User: The target is a four helix bundle protein from a Flavobacteriales bacterium.

Target sequence: MNLPKADGRFQNQDSKEEELSSKKRFENLEVYQTACKFDNLLCSIFTYERSQKDPGLRAQVLNSSGSCQDNIAEGYERGGNAELMNFLRIAKGSIGESRSQVLRAKEREWISQDECDSLIPLAESISKQLGGYLSYLKKSGMKGERYLKEPGPRYGSDIDLLNLES

Starting binder: MKSREERLRDAAEAQSLLDEFGVRVDIYVQMDKDQDPEEVLAEARRDKARLDAVLDGADPDVAAPFREDSERLLRRLEEAIAAQ

The two are predicted to dock like this:
Amino acid sequence: MNLPKADGRFQNQDSKEEELSSKKRFENLEVYQTACKFDNLLCSIFTYERSQKDPGLRAQVLNSSGSCQDNIAEGYERGGNAELMNFLRIAKGSIGESRSQVLRAKEREWISQDECDSLIPLAESISKQLGGYLSYLKKSGMKGERYLKEPGPRYGSDIDLLNLES
Amino acid sequence: MKSREERLRDAAEAQSLLDEFGVRVDIYVQMDKDQDPEEVLAEARRDKARLDAVLDGADPDVAAPFREDSERLLRRLEEAIAAQ
């Protein structure tokens, strides 16, 4: 007979998840999460077996989708207003590429209309979100402000530095 | 029950409003904290009300995922404000 777990364990788990979702990291950006959802759906639709007639198209669409994700992440990590804008523009171009490749796959009947209808709205959502970010950053860039910084935890905490000095 | 075309139009409109809402939340939570929290929350609630109006007119199965996502986003914003 298993003893019931204390409410504190369950509540502690929920609190950690909420704290992680509010931390400043690119994984917590809504646009990044939407890009991951799009890429996961692409992978589930563009299987190796379905793409045997045109493996180059599968490679192209997965590459452009990955480029969208990667450029969002890189722009965020670099932190400067101008660099973030530059990488978000590249990401917006990459998701536009993905949308074009999905439309081409549908026209060639490699994917169904229903599969296309599940993918296109996600690509359009990513593009709209990136446009909103770029609009905001353009206004902020005219003031010369910088809003993002390199995350500190990559090289450990102040605890790691204190341990070395102690 | 709405037609397929009407359901897609409702979903597209809801998605557009949810995208705007998500960017507002992300900018406050993930980027710029210079904004007045009371103003940010008021704008977010107006965005949510606009979205809810579309969702109230949509078929329930179309509306449900957008309602869930917008409620999550509002909670995310409120938690970030409270952590100030």
């Amino acid at each position: 007979m298993n003893l019931p777990k204390a409410d504190g364990r369950f509540q502690n788990q929920d609190s950690k998840e909420e704290e992680l979702s509010s931390k400043k990291r690119f994984e917590n950006l809504e646009v990044y999460q939407t890009a991951c959802k799009f890429d996961n759906l692409l992978c589930s639709i563009f299987t190796y077996e379905r793409s045997q007639k045109d493996p180059g198209l599968r490679a192209q669409v997965l590459n452009s989708s990955g480029s969208c994700q990667d450029n969002i992440a890189e722009g965020y990590e670099r932190g400067g207003n101008a660099e973030l804008m530059n990488f978000l523009r590249i990401a917006k171009g990459s998701i536009g590429e993905s949308r074009s490749q999905v439309l081409r796959a549908k026209e060639r009947e490699w994917i169904s209309q229903d599969e296309c209808d599940s993918l296109i709205p996600l690509a359009e959502s990513i593009s709209k979100q990136l446009g909103g970010y770029l609009s905001y950053l353009k206004k902020s860039g005219m003031k010369g402000e910088r809003y993002l910084k390199e995350p500190g935890p990559r090289y450990g905490s102040d605890i790691d530095l204190l341990n070395l000095e102690s | 029950m709405k037609s397929r075309e009407e359901r897609l139009r409702d979903a597209a409109e809801a998605q557009s409003l949810l995208d705007e809402f998500g960017v507002r939340v992300d900018i406050y939570v993930q980027m710029d904290k210079d904004q007045d929290p009371e103003e940010v929350l008021a704008e977010a609630r107006r965005d949510k009300a606009r979205l809810d109006a579309v969702l109230d007119g949509a078929d329930p199965d179309v509306a449900a995922p957008f309602r869930e996502d917008s409620e999550r986003l509002l909670r995310r914003l409120e938690e970030a404000i409270a952590a100030q």

Every structure and outcome here comes from computer prediction, not from an assay.

The first trial pairs I27F with M31T. In the binder's first helix, I27 rests against target Y136, and M31 against target Y133 and L148. Does the variant bind better or worse than the starting design?

Reply: Far worse, by prediction, and no reliable bound arrangement emerges. A bulkier ring at 27 or a short, polar threonine at 31 could spoil the fit against the target's tyrosines, but their effects can't be separated. The starting design remains the incumbent, the best so far.

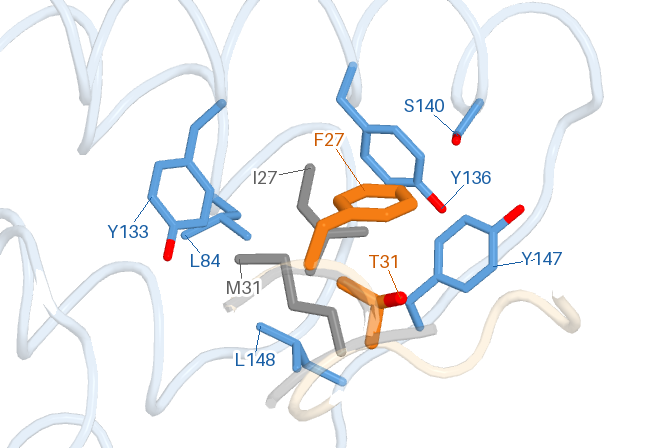
I27F and M31T laid onto the starting pose near target Y133, Y136 and L148, with old side chains gray, new ones orange and target residues blue. These views use one predicted model apiece and draw its polar contacts as dashes; only those that persist from model to model count as bonds in the text.

User: Binder D26, also in the first helix, touches target L29, E30 and Y133. It hydrogen-bonds to Y133 and the E30 backbone, while lying near E30's negative charge. Is D26L an upgrade?

Reply: No, it's a large predicted downgrade, and the binder's placement becomes uncertain. Leucine removes the like-charge pairing but can make neither hydrogen bond, which suggests those bonds outweigh any repulsion.

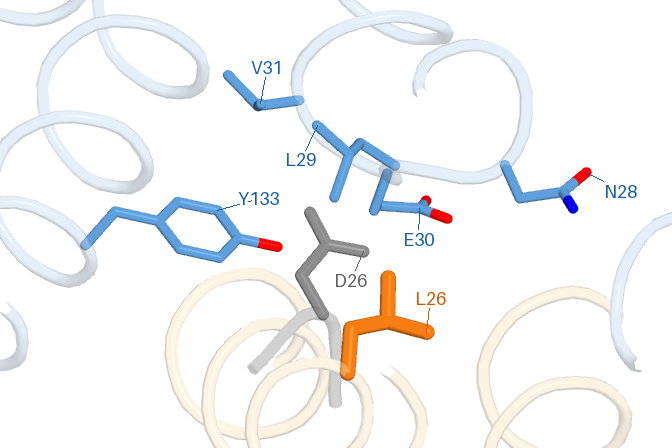
D26L beside target L29, E30 and Y133.

User: E39, in the binder's second helix, has no lasting contact with the target. Is binding worse or better with E39K?

Reply: Better, in the prediction, so this becomes the incumbent. K39 doesn't engage the target either, though binder Q30 gains contact with target N28. Reversing the charge might alter long-range electrostatics or the binder's own helices, but the contacts don't establish a cause.

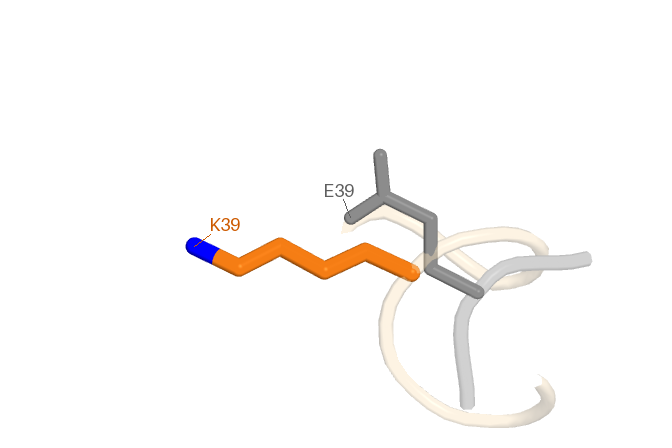
E39K, with no target residue near enough to draw.

User: In the new incumbent, binder M31 leans on target Y133. Choose one label for M31Y: beneficial, detrimental or neutral.

Reply: Detrimental, with a large computed loss and no trustworthy docking. Methionine is slender and flexible, and a rigid tyrosine ring may not fit the same space beside Y133.

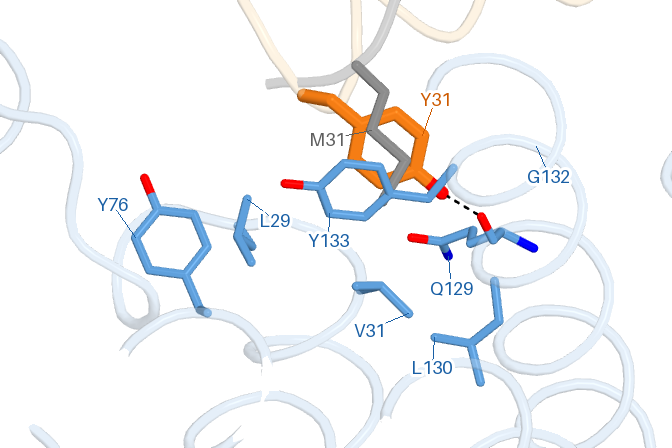
M31Y among target L29, Y76 and Y133.

User: D26K puts a positive charge near target E30, replacing the aspartate that bonds to its backbone and to Y133. Does that give the target a stronger partner?

Reply: No, a much weaker one is predicted, with no dependable complex. Opposite charges look attractive, but lysine is long and cannot accept hydrogen bonds. The site probably depends more on a short acceptor than on charge complementarity.

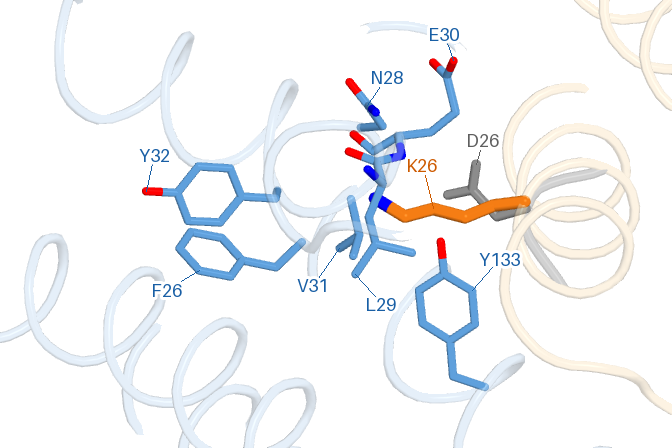
D26K overlaid on the incumbent's pose near target L29, E30 and Y133.

User: I'm considering D26H, which offers a polar ring in place of the aspartate bonded to target E30 and Y133. Does it bind better or worse than the incumbent?

Reply: Worse; predicted binding drops sharply, and the pose is unresolved. Histidine can form hydrogen bonds, but its ring probably can't reproduce the geometry of a compact carboxylate.

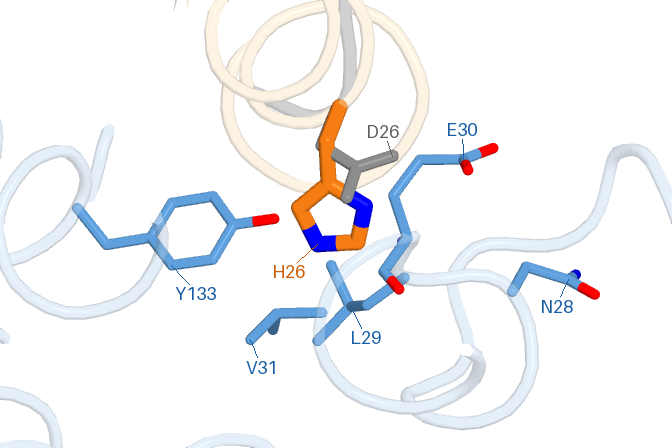
D26H overlaid on the incumbent's pose beside target N28, E30 and Y133.

User: The next trial combines E20P and D26A. Binder E20, in the first helix, lies against target K128 and forms a salt bridge with it, while D26 holds target E30 and Y133. Is the pair an upgrade?

Reply: No, it's a steep downgrade in the prediction, without a credible bound position. Alanine cannot make the aspartate's hydrogen bonds, while proline removes a charge pair and can distort the helix. Either could be responsible.

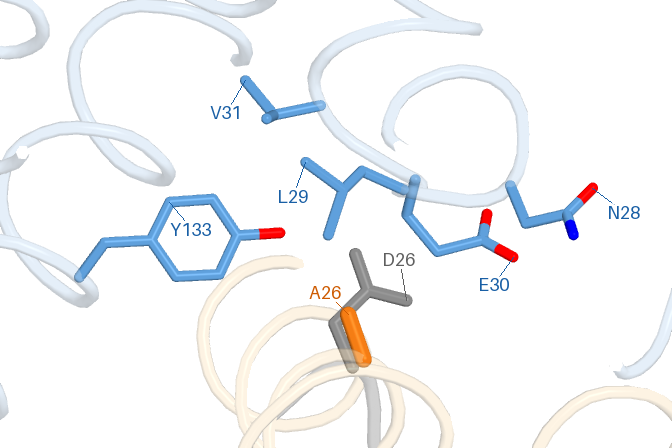
D26A overlaid on the incumbent's pose near target L29, E30 and Y133.

User: Binder V23, in the same helix, nestles against target Q129, G132 and Y133. Is binding worse or better with V23P?

Reply: Worse, as modelled. P23 still meets Q129 and Y133 but loses G132. Valine likely fills the space over that glycine better, and proline also lacks the backbone NH that helps hold a helix together.

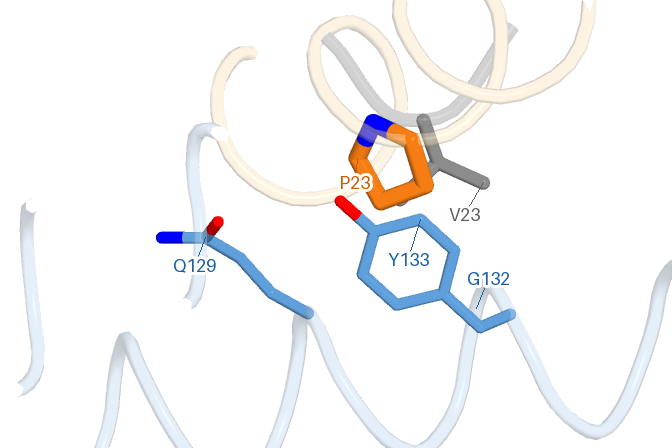
V23P facing target Q129, G132 and Y133.

User: Take D26N with M31D. Both original residues touch target Y133, and D26 also meets target L29 and E30. Beneficial, detrimental or neutral?

Reply: Strongly detrimental, by prediction. N26 keeps L29 and E30, including the backbone bond, but loses Y133. D31 touches Y133, hydrogen-bonds to it and to target Y76, and forms a salt bridge with target K24. Elsewhere, binder R4 and D19 gain polar contacts, but binder V23 loses Y133 and binder Q30 loses target N28 and L29. The new bonds may not repay the lost packing and the cost of burying a charge, though neither swap is isolated.

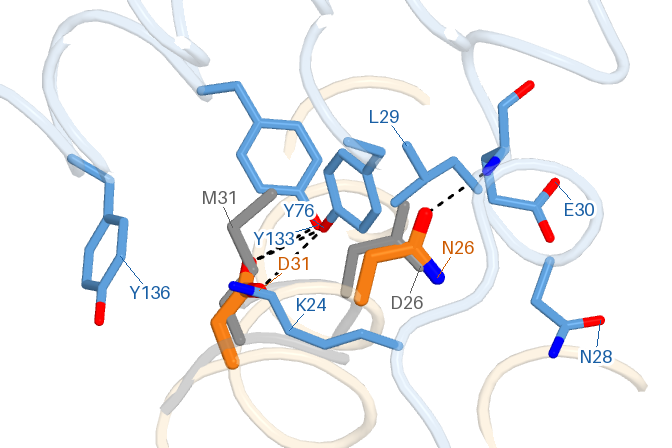
D26N and M31D among target K24, E30, Y76 and Y133.

User: Binder Q30, late in the first helix, hydrogen-bonds to the backbone of target K23 and R25, touches N28 and L29, and bonds through its own backbone to Y76. Binder E68, in the third helix, has no persistent target contact. Do Q30M and E68P together make a stronger partner?

Reply: Yes, a stronger one is predicted, and both swaps join E39K in the incumbent. M30 gives up the side-chain hydrogen bonds but fits against target K23, K24, R25, N28, L29 and Y76, keeping its backbone bond to Y76. Binder D19 also gains a hydrogen bond to target Q129, while P68 stays clear of the target. Methionine's broader packing is a plausible cause, but a contribution from the proline can't be excluded.

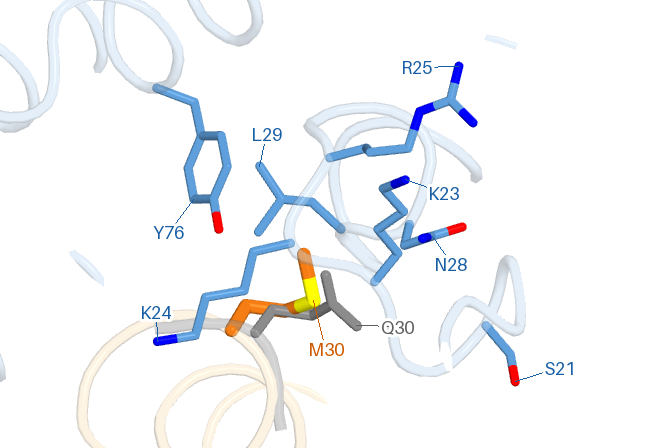
Q30M beside target K23, K24, R25, N28, L29 and Y76.

User: Binder R72 reaches from the third helix to form a salt bridge with target E30. If I'm weighing R72Y, should I expect better or worse binding?

Reply: Worse; computed binding falls a long way. Y72 only grazes E30, and binder M30 loses its packing against target Y76. A neutral ring can't replace the charge pair, which may also steady the neighboring interface.

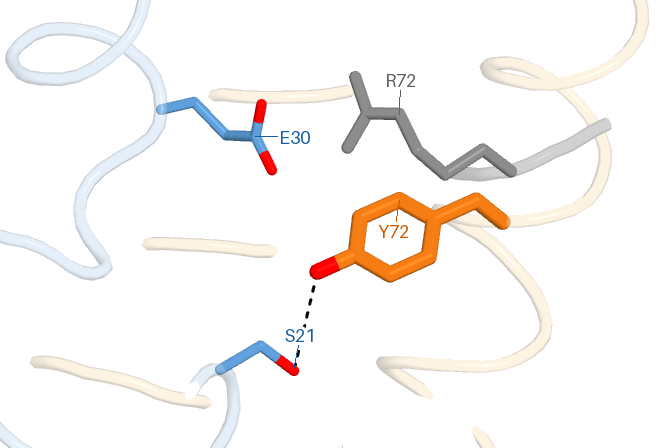
R72Y near target S21 and E30.

User: Binder E20 still has its salt bridge to target K128. Is E20L an upgrade over the incumbent?

Reply: No, it's predicted to be a sideways move, so the incumbent stays. L20 makes no consistent target contact, the binder shifts, and binder K33 ends up near the like-charged target K24. The salt bridge seems dispensable, perhaps because exposed charge pairs gain little over contact with water.

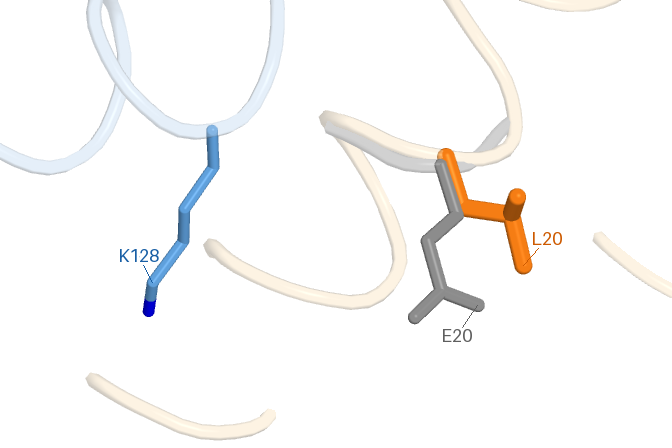
E20L near target K128.

User: Binder D19, in the first helix, touches and hydrogen-bonds to target S125 and Q129, and its neighbor E20 pairs with target K128. Is binding worse or better with D19E plus E20D?

Reply: Much worse, according to the prediction. E19 keeps S125 but loses Q129, and both new acids form salt bridges with K128. The binder moves, and its Q15 no longer lies against S125. Since position 20 tolerates leucine, the extra length at 19 is the likelier problem, although this trial doesn't isolate it.

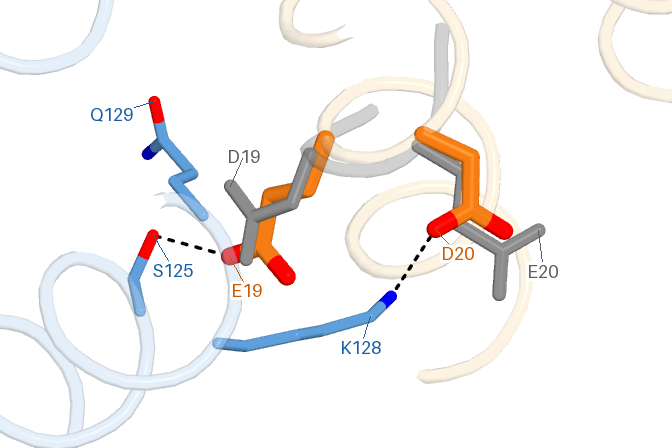
D19E and E20D facing target S125, K128 and Q129.

User: One helical turn earlier, binder Q15 rests on target S125 and hydrogen-bonds to it. Which label fits Q15S: beneficial, detrimental or neutral?

Reply: Neutral, as computed, and the swap isn't kept. The shorter S15 scarcely reaches S125. That contact apparently adds little, possibly because binder D19 already engages the same serine.

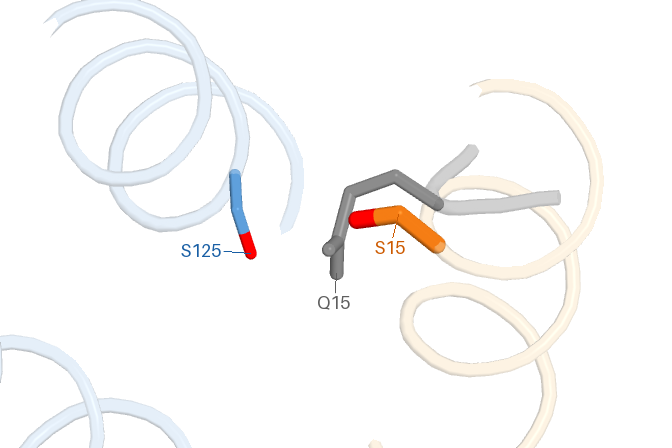
Q15S near target S125.

User: Binder M30 lies against target K23, K24, R25, N28, L29 and Y76, whereas binder A82, near the end of the third helix, has no regular target contact. Do M30N and A82R give a stronger partner?

Reply: No, the prediction is a weaker one. The binder shifts, and N30 retains only L29 and Y76, including the backbone bond to Y76. R82 finds no lasting partner. Asparagine is probably too short to cover the target loop that methionine and glutamine both reach, though A82R could also contribute.

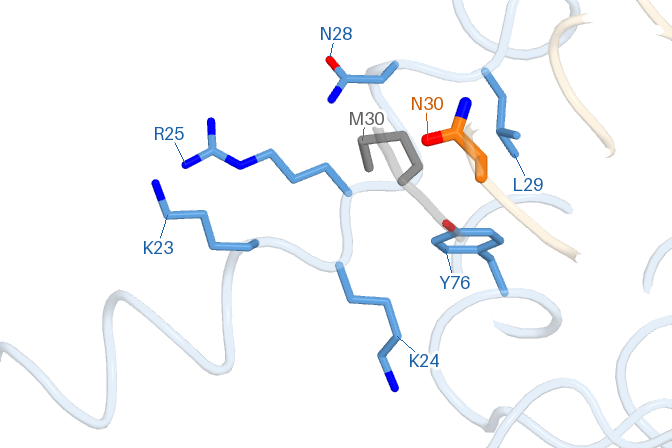
M30N beside target K23, K24, R25, N28, L29 and Y76.

User: Now consider M30N with I27F. In the incumbent, binder I27 contacts target Y133 and Y136, and M30 spans the K23 loop and Y76. Better or worse?

Reply: Worse; modelled binding drops heavily. F27 touches only Y136, while N30 touches L29 and hydrogen-bonds to Y76. In the shifted pose, binder V23 gains target Y136 and binder D32 loses its hold on it. The loss exceeds that of the other M30N variant, suggesting that phenylalanine fits poorly here, although I27F is never tested alone.

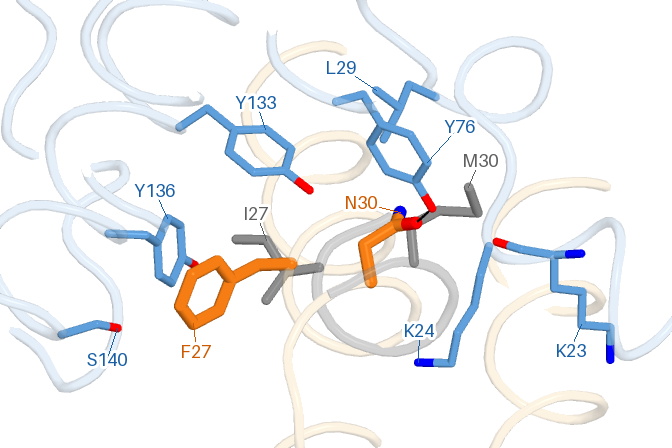
I27F and M30N among target L29, Y76, Y133 and Y136.

User: Binder V23 covers target Q129, G132 and Y133, and D26 meets target L29, E30 and Y133. Is V23P with D26S an upgrade?

Reply: No, it's a predicted downgrade. P23 trades G132 for Y136, and S26 merely touches Y133. The binder repositions so that its R24 and the backbone of its E20 hydrogen-bond to target Y136. Meanwhile, binder D32 loses its bond to Y136, M30 its packing on Y76, and Q15 its packing on S125. The drop is milder than in other trials replacing D26, perhaps because the new pose partly compensates.

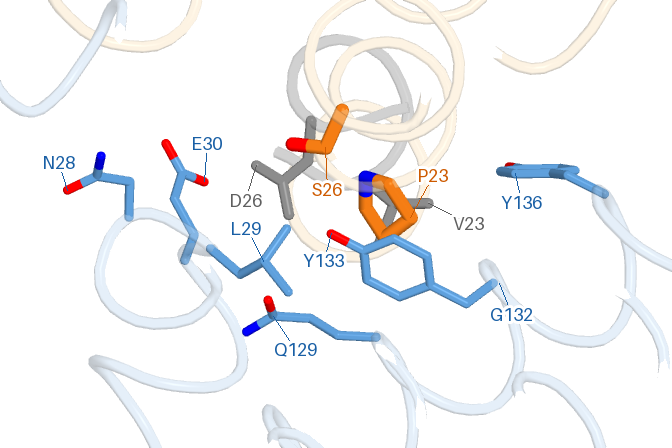
V23P and D26S near target E30, Q129, G132, Y133 and Y136.

User: Which design comes out best, and what does this target want from a binder?

Reply: The best carries Q30M, E39K and E68P. It is predicted to bind far better than the start, with a confidently modelled interface.

Final binder: MKSREERLRDAAEAQSLLDEFGVRVDIYVMMDKDQDPEKVLAEARRDKARLDAVLDGADPDVAAPFRPDSERLLRRLEEAIAAQ

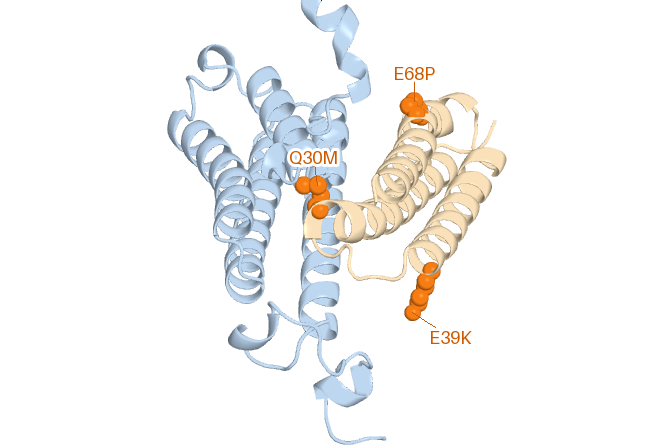
The whole final complex, with the target pale blue, the binder pale orange and the side chains that differ from the start as orange spheres.

The predictions favor a regular first helix carrying the right side-chain shapes. Keep the short aspartate at binder 26, bonded to target Y133 and the E30 backbone despite the nearby negative charge. Around it, they favor valine at 23 over target G132, isoleucine at 27 against Y133 and Y136, and flexible methionines at 30 and 31, the first along the K23 loop and Y76, the second against L84 and Y133. They also favor arginine at 72 to pair with target E30, and probably aspartate at 19 to bridge target S125 and Q129. The evidence for 19, 27 and 30 comes only from paired swaps.

Binder 15 and 20 each tolerate losing a polar contact, and the parts played by K39 and P68 remain unexplained. The predictions argue against replacing D26, placing proline at 23, shortening 30, or putting aromatic rings at 31, 72 and probably 27. Extra salt bridges are not expected to help when they come at the expense of the existing fit.